The starting design is an antibody Fv directed against the head decoration protein of Commensalibacter. All structures and binding changes described here are computational predictions, not experimental observations.

Target sequence: MTTFWGGTAQIFGNRDVSYRQDNLIAGELQPVPQNITLKGNQGILRRGTILGKDKTGVYVVSKATATDGSEKSLIVLVDTYDTGSGDVSGAGGYFTGEFNANRIIMDDSWTLETLRDAARPLALFFQDVVNADNPT

Starting design: VH: QVQLVQSGAEVKKPGASVKVSCKGSGYDFAMNPMHWVRQAPGQRLEWIGEIFPGELDTRYNQKFKGRVTLTVDISASTAYMELSSLRSEDTAVYYCARENKAIGTPDIWGQGTLVTVSS VL: DVVMTQSPLSLPVTPGEPASISCRSSQSLESLPNIYELNWYLQKPGQSPQLLIYGAKVRISGVPDRFSGSGSGTDFTLKISRVEAEDVGVYYCMQDLELTLTFGQGTKVEIK

Modelled complex:
């Protein structure tokens, strides 16, 4: 995955423009992030990753096959973080919102269909977005 | 098991076109970008471009813009790279490579397709 | 385009000894604070490239821990703490910060 080129992602006070430039957010309204703690030793977790909360209250990559609650308490990761040095406090998660299904990052244990079913009660919606400005 | 299987070797004359196919299996084809990279004999790897199959969005190395077209057939889980106006220096092994979005870079590569351009 | 420069281009090693490969980029590869878009690939003889390390330092699952990556900014290093016969091949660094992905020249590691 290439990094996002938009310089506006780095500008204070212009967060809505930044998020639309990376195509993750599909709805008109910017979802409001909330603070979360990421469990350490998960490598680099990239913006758009589907996470869930484990029994200890920290967030891990969500697997459909998990049994510790992280298969149900789904969120979308706001920013990219390096978790190699241990737990990351003060990270951001979107608990609700409309997202581009092509830009989320889900574990292979999920299908888009099963993820949508699990996420719908949480008001997390993953929409199919086709870029009509780039026809073949 | 994520797997990319490419079409067979091709021999072409200068000025012709070639279309290489790459069939993906074991993952959600529509949701993961596909890259194309080539390697001429004794040379470094050279990125050609990428396509986001679900969005039909393409990005090309400017060196190849105007000569390369990347397309997909989602129902067949197959990506295509077509290179036109072939020259002898286009002789190379052409690879498709799936980007794992969690990693952010190509992680699974096809077996390669040798394209030979000779008079 | 970002130019990637590797050294050495050829690296004969004795089995069991360490190996070190340098990669320099023509511009910083930092995408976010302390996150670098630098990747390492190994192309074994007759095979397709395989990803070893991403984000300059994060090992792909299944890659032995004798492989380690480090570096920041424009200077990066891949180290093999104890080279084994299966490690022979050409090692490439690659950046995916900019729109056009670019690779280094390759470092051929071989047993002497």
């Amino acid at each position: 995955m290439t990094t996002f080129w938009g310089g506006t992602a780095q500008i204070f006070g212009n967060r809505d423009v930044s998020y639309r430039q990376d195509n993750l957010i599909a709805g008109e309204l910017q979802p409001v992030p909330q603070n979360i703690t990421l469990k350490g030793n998960q490598g680099i977790l990239r913006r758009g990753t589907i996470l869930g909360k484990d029994k200890t209250g920290v967030y891990v990559v969500s697997k459909a096959t998990a049994t510790d609650g992280s298969e149900k308490s789904l969120i979308v990761l706001v920013d990219t973080y390096d978790t190699g040095s241990g737990d990351v406090s003060g990270a951001g998660g979107y608990f609700t919102g409309e997202f581009n299904a092509n830009r989320i990052i889900m574990d292979d244990s999920w299908t888009l269909e099963t993820l949508r079913d699990a996420a719908r009660p949480l008001a997390l919606f993953f929409q199919d977005v086709v870029n009509a400005d780039n026809p073949t | 098991q994520v797997q990319l299987v490419q079409s067979g070797a091709e021999v072409k004359k200068p000025g012709a076109s070639v279309k290489v196919s790459c069939k993906g299996s074991g993952y959600d084809f529509a949701m993961n970008p596909m890259h194309w990279v080539r390697q001429a004999p004794g040379q470094r790897l050279e990125w050609i471009g990428e396509i986001f199959p679900g969005e039909l969005d393409t990005r090309y190395n400017q060196k190849f813009k105007g000569r390369v077209t990347l397309t997909v057939d989602i129902s067949a889980s197959t990506a295509y790279m077509e290179l036109s106006s072939l020259r002898s220096e286009d002789t190379a092994v052409y690879y498709c490579a799936r980007e794992n979005k969690a990693i952010g870079t190509p992680d699974i590569w096809g077996q390669g397709t040798l394209v030979t351009v000779s008079s | 385009d970002v130019v990637m420069t590797q050294s050495p281009l050829s690296l004969p090693v004795t089995p069991g000894e360490p190996a070190s490969i340098s990669c320099r980029s023509s511009q910083s590869l930092e995408s976010l604070p302390n996150i670098y878009e630098l990747n390492w690939y190994l192309q074994k003889p007759g095979q397709s490239p395989q990803l070893l390390i991403y984000g300059a330092k994060v090992r792909i699952s299944g890659v032995p821990d004798r492989f380690s990556g480090s570096g920041s900014g424009t200077d990066f290093t891949l180290k093999i703490s104890r080279v084994e016969a299966e490690d022979v091949g050409v090692y490439y660094c690659m950046q995916d910060l900019e729109l056009t992905l670019t690779f280094g020249q390759g470092t051929k590691v071989e047993i002497k």

Binder residues are marked HC (heavy chain) or LC (light chain) and numbered sequentially along each chain, without an antibody numbering scheme.

In CDR-H3, HC Lys101 hydrogen-bonds to the backbone of target Asn102 and Ile104 and lies against target Ile105. Nearby, HC Glu55 forms a salt bridge with target Arg103. LC Tyr54 and LC Val58 rest on target Ile44, while LC Glu37 and LC Lys57 pair with the opposite charges of target Arg46 and Asp82, respectively.

## Step 1: HC Glu55 and Lys101

With HC Glu55→Leu and HC Lys101→Phe, the design is predicted to bind much more weakly than the parent, the best design so far. No reliable pose emerges. Neither hydrophobic side chain can supply the original salt bridge or backbone-directed hydrogen bonds, a likely cause of the loss, though the two effects cannot be separated.

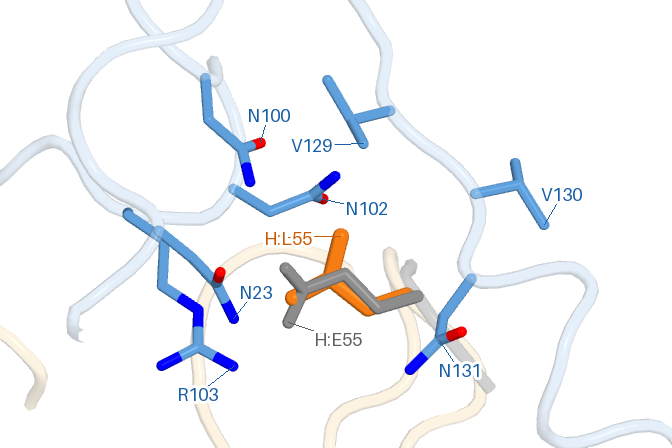
HC Glu55→Leu overlaid on the parent's pose, with the old side chain gray, the new one orange and target residues, including Asn100, Arg103 and Asn131, blue. Dashes in these pictures mark polar contacts in a single prediction; the text goes by what most predictions agree on, which may be fewer bonds.

## Step 2: HC Thr105

HC Thr105→Tyr leaves predicted binding about the same. In CDR-H3, threonine grazes target Met1, whereas the longer tyrosine hydrogen-bonds to target Arg46. The shifted pose gains contacts with target Met106, Asp108 and Leu112 but loses some with target Asn100, Arg103 and Asn131. These changes may cancel, and the parent is kept.

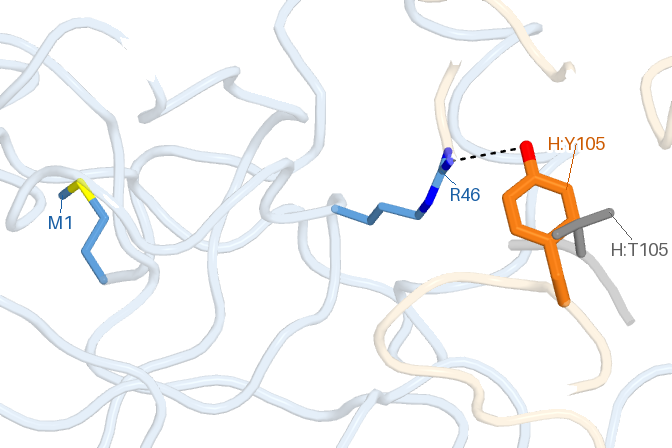
HC Thr105→Tyr with target Met1 and Arg46.

## Step 3: HC Lys101 and LC Val58

Combining HC Lys101→Glu with LC Val58→His gives a far poorer predicted binder, which cannot be placed with confidence. The glutamate side chain cannot donate lysine's hydrogen bonds to the target backbone, and histidine may suit the nonpolar target Ile44 less well than valine does. Either mutation could be responsible, and neither is retained.

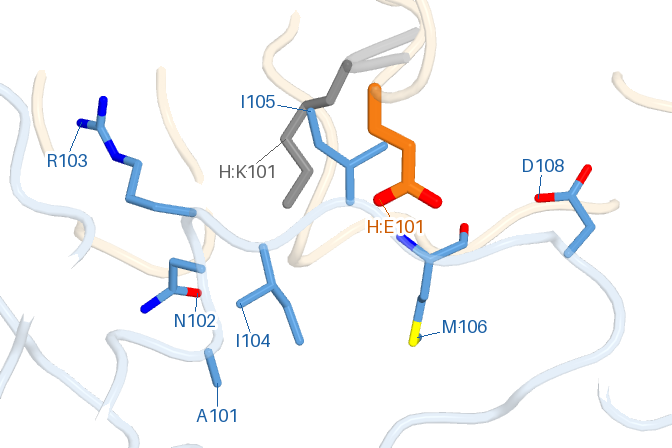
HC Lys101→Glu overlaid on the parent's pose, near target Asn102, Ile104 and Ile105.

## Step 4: HC Asp57 and LC Ile35

The variant carrying HC Asp57→Tyr and LC Ile35→Gln is predicted to bind much more weakly and is dropped. In the parent, HC Asp57 lies at the fringe of target Arg103, and LC Ile35 brushes target Ile44. Lost charge attraction or added bulk might matter, but such light contacts and an uncertain new pose leave the large effect unexplained.

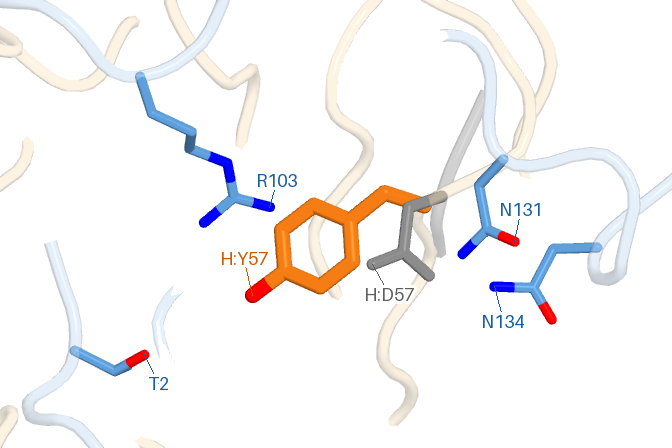
HC Asp57→Tyr overlaid on the parent's pose, near target Arg103, Asn131 and Asn134.

## Step 5: LC Ile35 and Leu101

Predicted binding is essentially unchanged by LC Ile35→Asn with LC Leu101→Glu, so the parent stays. LC Asn35 still skims target Ile44, and LC position 101 makes no lasting contact in either form. As the pose shifts, HC Ala102 gains a backbone hydrogen bond to target Arg46. A polar residue is thus tolerated at LC position 35, at least in this pairing.

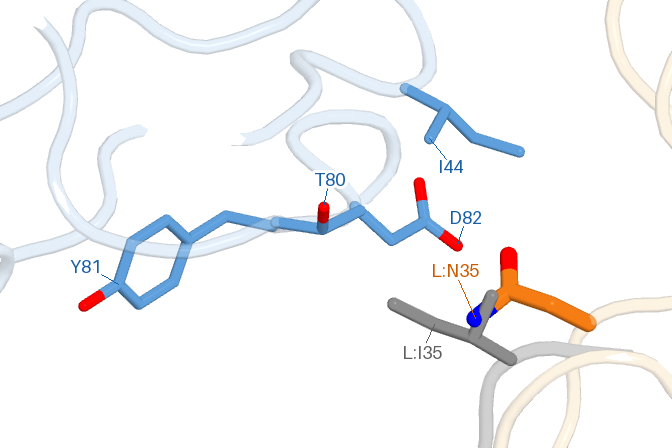
LC Ile35→Asn with target Ile44, Thr80, Tyr81 and Asp82.

## Step 6: LC Leu99

LC Leu99→Phe makes no appreciable difference to predicted binding and is not adopted. Although the pose moves, neither side chain at this CDR-L3 position engages the target consistently, so the aromatic ring probably has little to contribute.

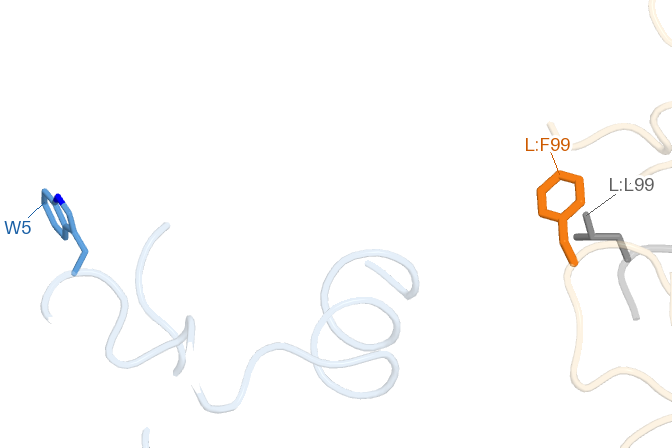
LC Leu99→Phe with target Trp5.

## Step 7: HC Lys101 and LC Glu98

HC Lys101→Asp together with LC Glu98→Phe yields a much poorer predicted binder, with no dependable pose, and the parent stands. LC Glu98 only grazes target Thr2, making the lysine the likelier cause: a short acidic side chain is ill suited to backbone carbonyls. All three replacements of HC Lys101 accompany large losses, though each comes with a second mutation.

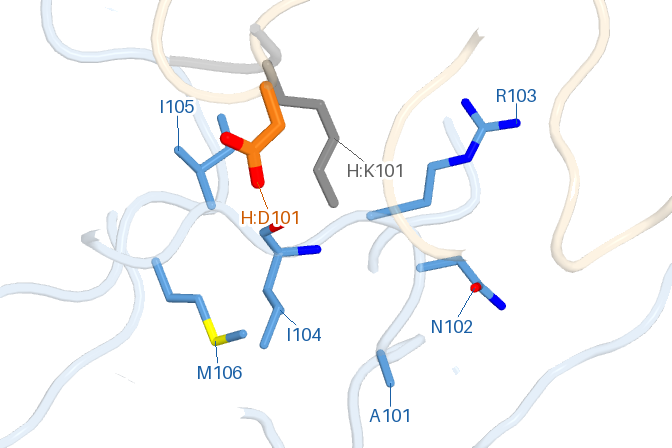
HC Lys101→Asp overlaid on the parent's pose, near target Asn102, Ile104 and Ile105.

## Step 8: LC Asp96 and Thr100

With LC Asp96→Ser and LC Thr100→Pro, the design is predicted to bind more tightly and becomes the parent. The aspartate's faint contacts with target Met1 and Thr2 disappear, and neither new residue holds a contact. HC Ala102 gains its backbone bond to target Arg46, but that also occurs without benefit in step 5. An indirect effect on the shape of CDR-L3 is plausible, with neither mutation separately credited.

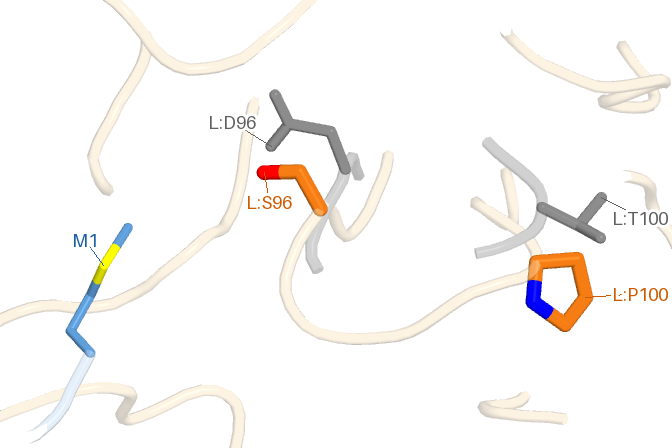
LC Asp96→Ser and LC Thr100→Pro with target Met1.

## Step 9: HC Ile103

HC Ile103→Tyr produces a better predicted binder and is carried forward. Both residues bond to target Arg46 through their backbone, so the gain may come from the shifted pose. HC Asp28 now meets target Met106 and hydrogen-bonds to the backbone of target Leu112, while HC Met31 exchanges target Asn102 for Ile104. HC Phe52 leaves target Arg103, and HC Glu55 loses its bond to target Asn100. A similar trade is neutral in step 2, so this explanation is partial.

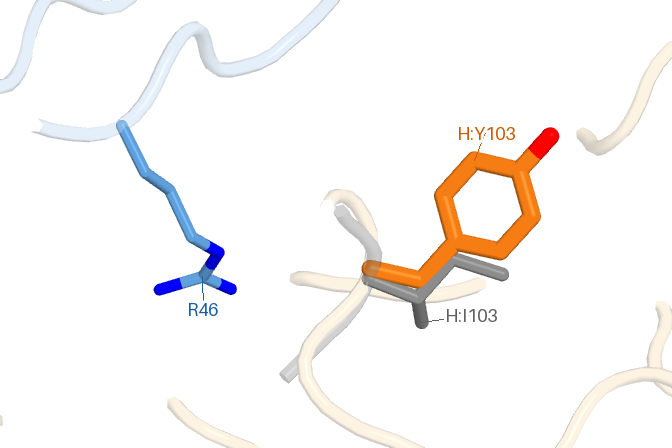
HC Ile103→Tyr with target Arg46.

## Step 10: LC Ser31 and Glu98

The pair LC Ser31→His and LC Glu98→Asp is predicted to bind about as well as the parent, which is retained. LC position 31 loses marginal contacts with target Gln10 and Phe12, and LC Asp98 brushes target Ser18 and Tyr19. CDR-H2 recovers earlier contacts as HC Asp28 releases target Met106 and Leu112, suggesting another even exchange.

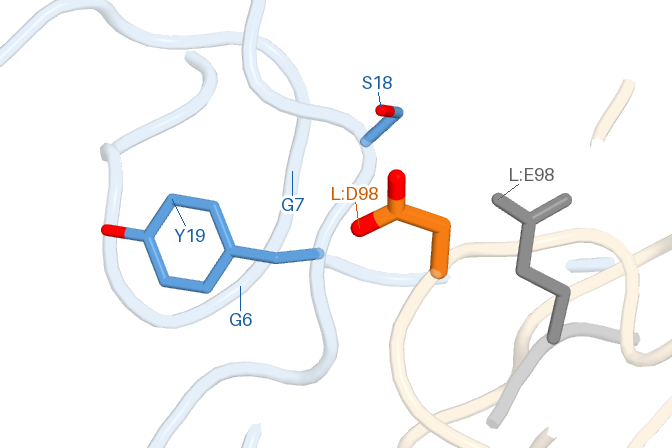
LC Glu98→Asp with target Gly6, Gly7, Ser18 and Tyr19.

## Step 11: HC Gly104

After HC Gly104→Asn, the design is predicted to bind more tightly and replaces the parent. Like glycine, asparagine makes only glancing contact with target Arg46. The pose adjusts so that HC Phe52 lies against target Arg20, while HC Tyr103 loses its backbone bond to target Arg46. Replacing a flexible glycine may steady CDR-H3, but the local contacts do not explain the gain.

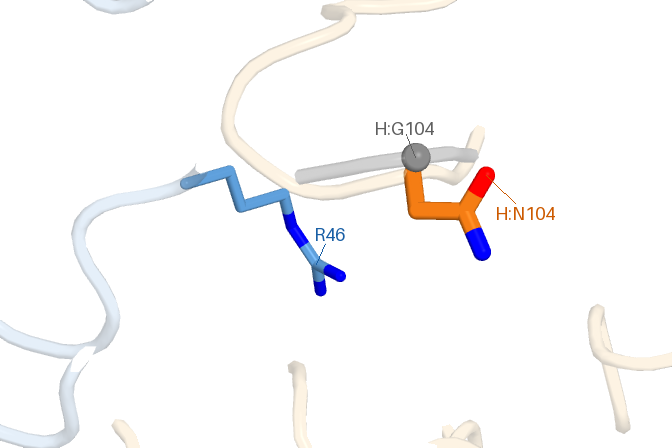
HC Gly104→Asn with target Arg46.

## Step 12: HC Gly54

HC Gly54→Ala is neutral for predicted binding and is not kept. Both residues sit in CDR-H2 at the edge of target Asn102. Elsewhere, two binder residues, HC Asn104 and LC Ser96, gain hydrogen bonds to target Arg15. These may offset the loss of HC Met31 packing against target Ile104 and of the HC Lys101 bond to target Asn102.

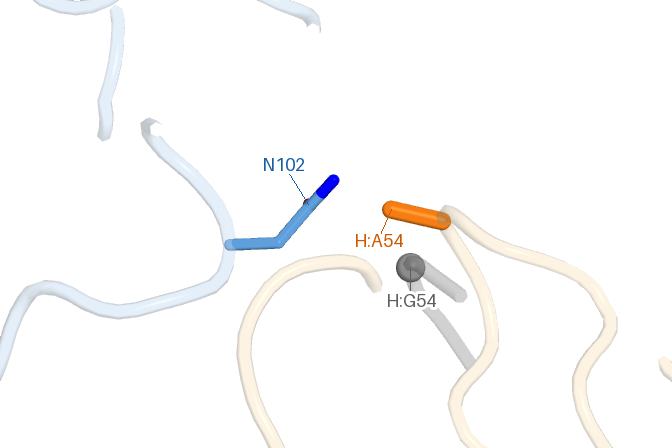
HC Gly54→Ala with target Asn102.

## Step 13: HC Met31

HC Met31→Glu makes a poorer predicted binder, so methionine stays. This CDR-H1 residue nestles against target Ile104, Met106 and Leu112, and glutamate keeps only the latter two. Placing a charge on this hydrophobic patch probably carries a desolvation cost. The shifted pose also separates HC Tyr27 from target Asp108 and HC Phe52 from target Arg20.

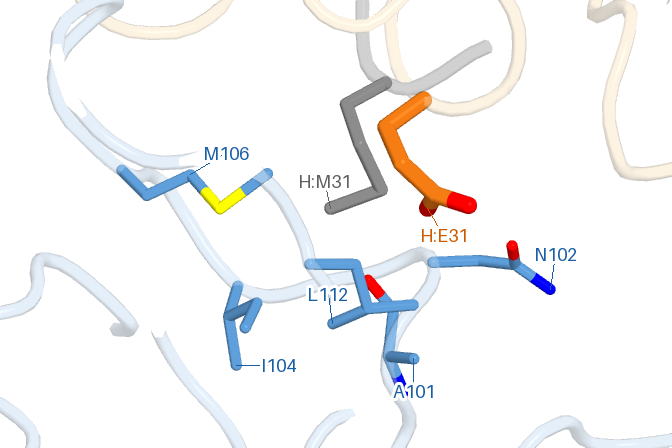
HC Met31→Glu with target Ile104, Met106 and Leu112.

## Step 14: HC Arg59 and LC Tyr54

A variant with HC Arg59→Gln and LC Tyr54→His is predicted to bind more weakly and is set aside. HC position 59 has no stable target contact before or after. The framework residue LC Tyr54 both covers target Ile44 and hydrogen-bonds to its backbone, whereas the smaller histidine scarcely reaches it. That loss is the likelier cause, although it is not tested alone.

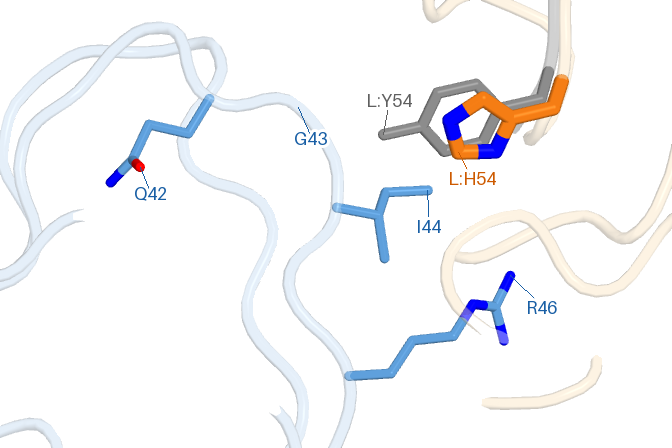
LC Tyr54→His with target Gln42, Gly43, Ile44 and Arg46.

## The final design and the target's preferences

The best design is that of step 11, a far better predicted binder than the start, with a confidently modelled interface. It carries HC Ile103→Tyr, HC Gly104→Asn, LC Asp96→Ser and LC Thr100→Pro.

Final design: VH: QVQLVQSGAEVKKPGASVKVSCKGSGYDFAMNPMHWVRQAPGQRLEWIGEIFPGELDTRYNQKFKGRVTLTVDISASTAYMELSSLRSEDTAVYYCARENKAYNTPDIWGQGTLVTVSS VL: DVVMTQSPLSLPVTPGEPASISCRSSQSLESLPNIYELNWYLQKPGQSPQLLIYGAKVRISGVPDRFSGSGSGTDFTLKISRVEAEDVGVYYCMQSLELPLTFGQGTKVEIK

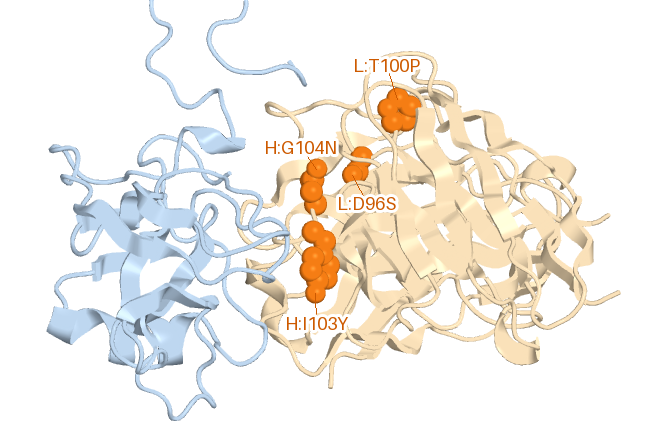
The whole final complex, with the target pale blue, the binder pale orange and side chains that differ from the start as orange spheres.

The predictions favor a binder that covers two regions of the target. Along target Asn102 to Leu112, they favor a long hydrogen-bond donor for the backbone (HC Lys101) and a nonpolar side chain for the hydrophobic patch (HC Met31). Complementary charges flank these, with HC Glu55 facing target Arg103 and HC Arg98 facing target Asp108, while HC Asp28 bonds to the backbone of target Leu112. Around target Ile44, they favor an aromatic residue able to reach the backbone (LC Tyr54), supported by aliphatic LC Ile35 and LC Val58 and by salt bridges from LC Glu37 and LC Lys57 to target Arg46 and Asp82.

The predicted gains come from CDR3 mutations that appear to adjust the pose rather than add side-chain contacts of their own. The predictions argue against an acidic residue at HC position 31. On the less direct evidence of paired mutations, they also discourage hydrophobic or acidic replacements of HC Lys101, removal of the charges at HC Glu55 and HC Asp57, and histidine in place of LC Tyr54 or LC Val58.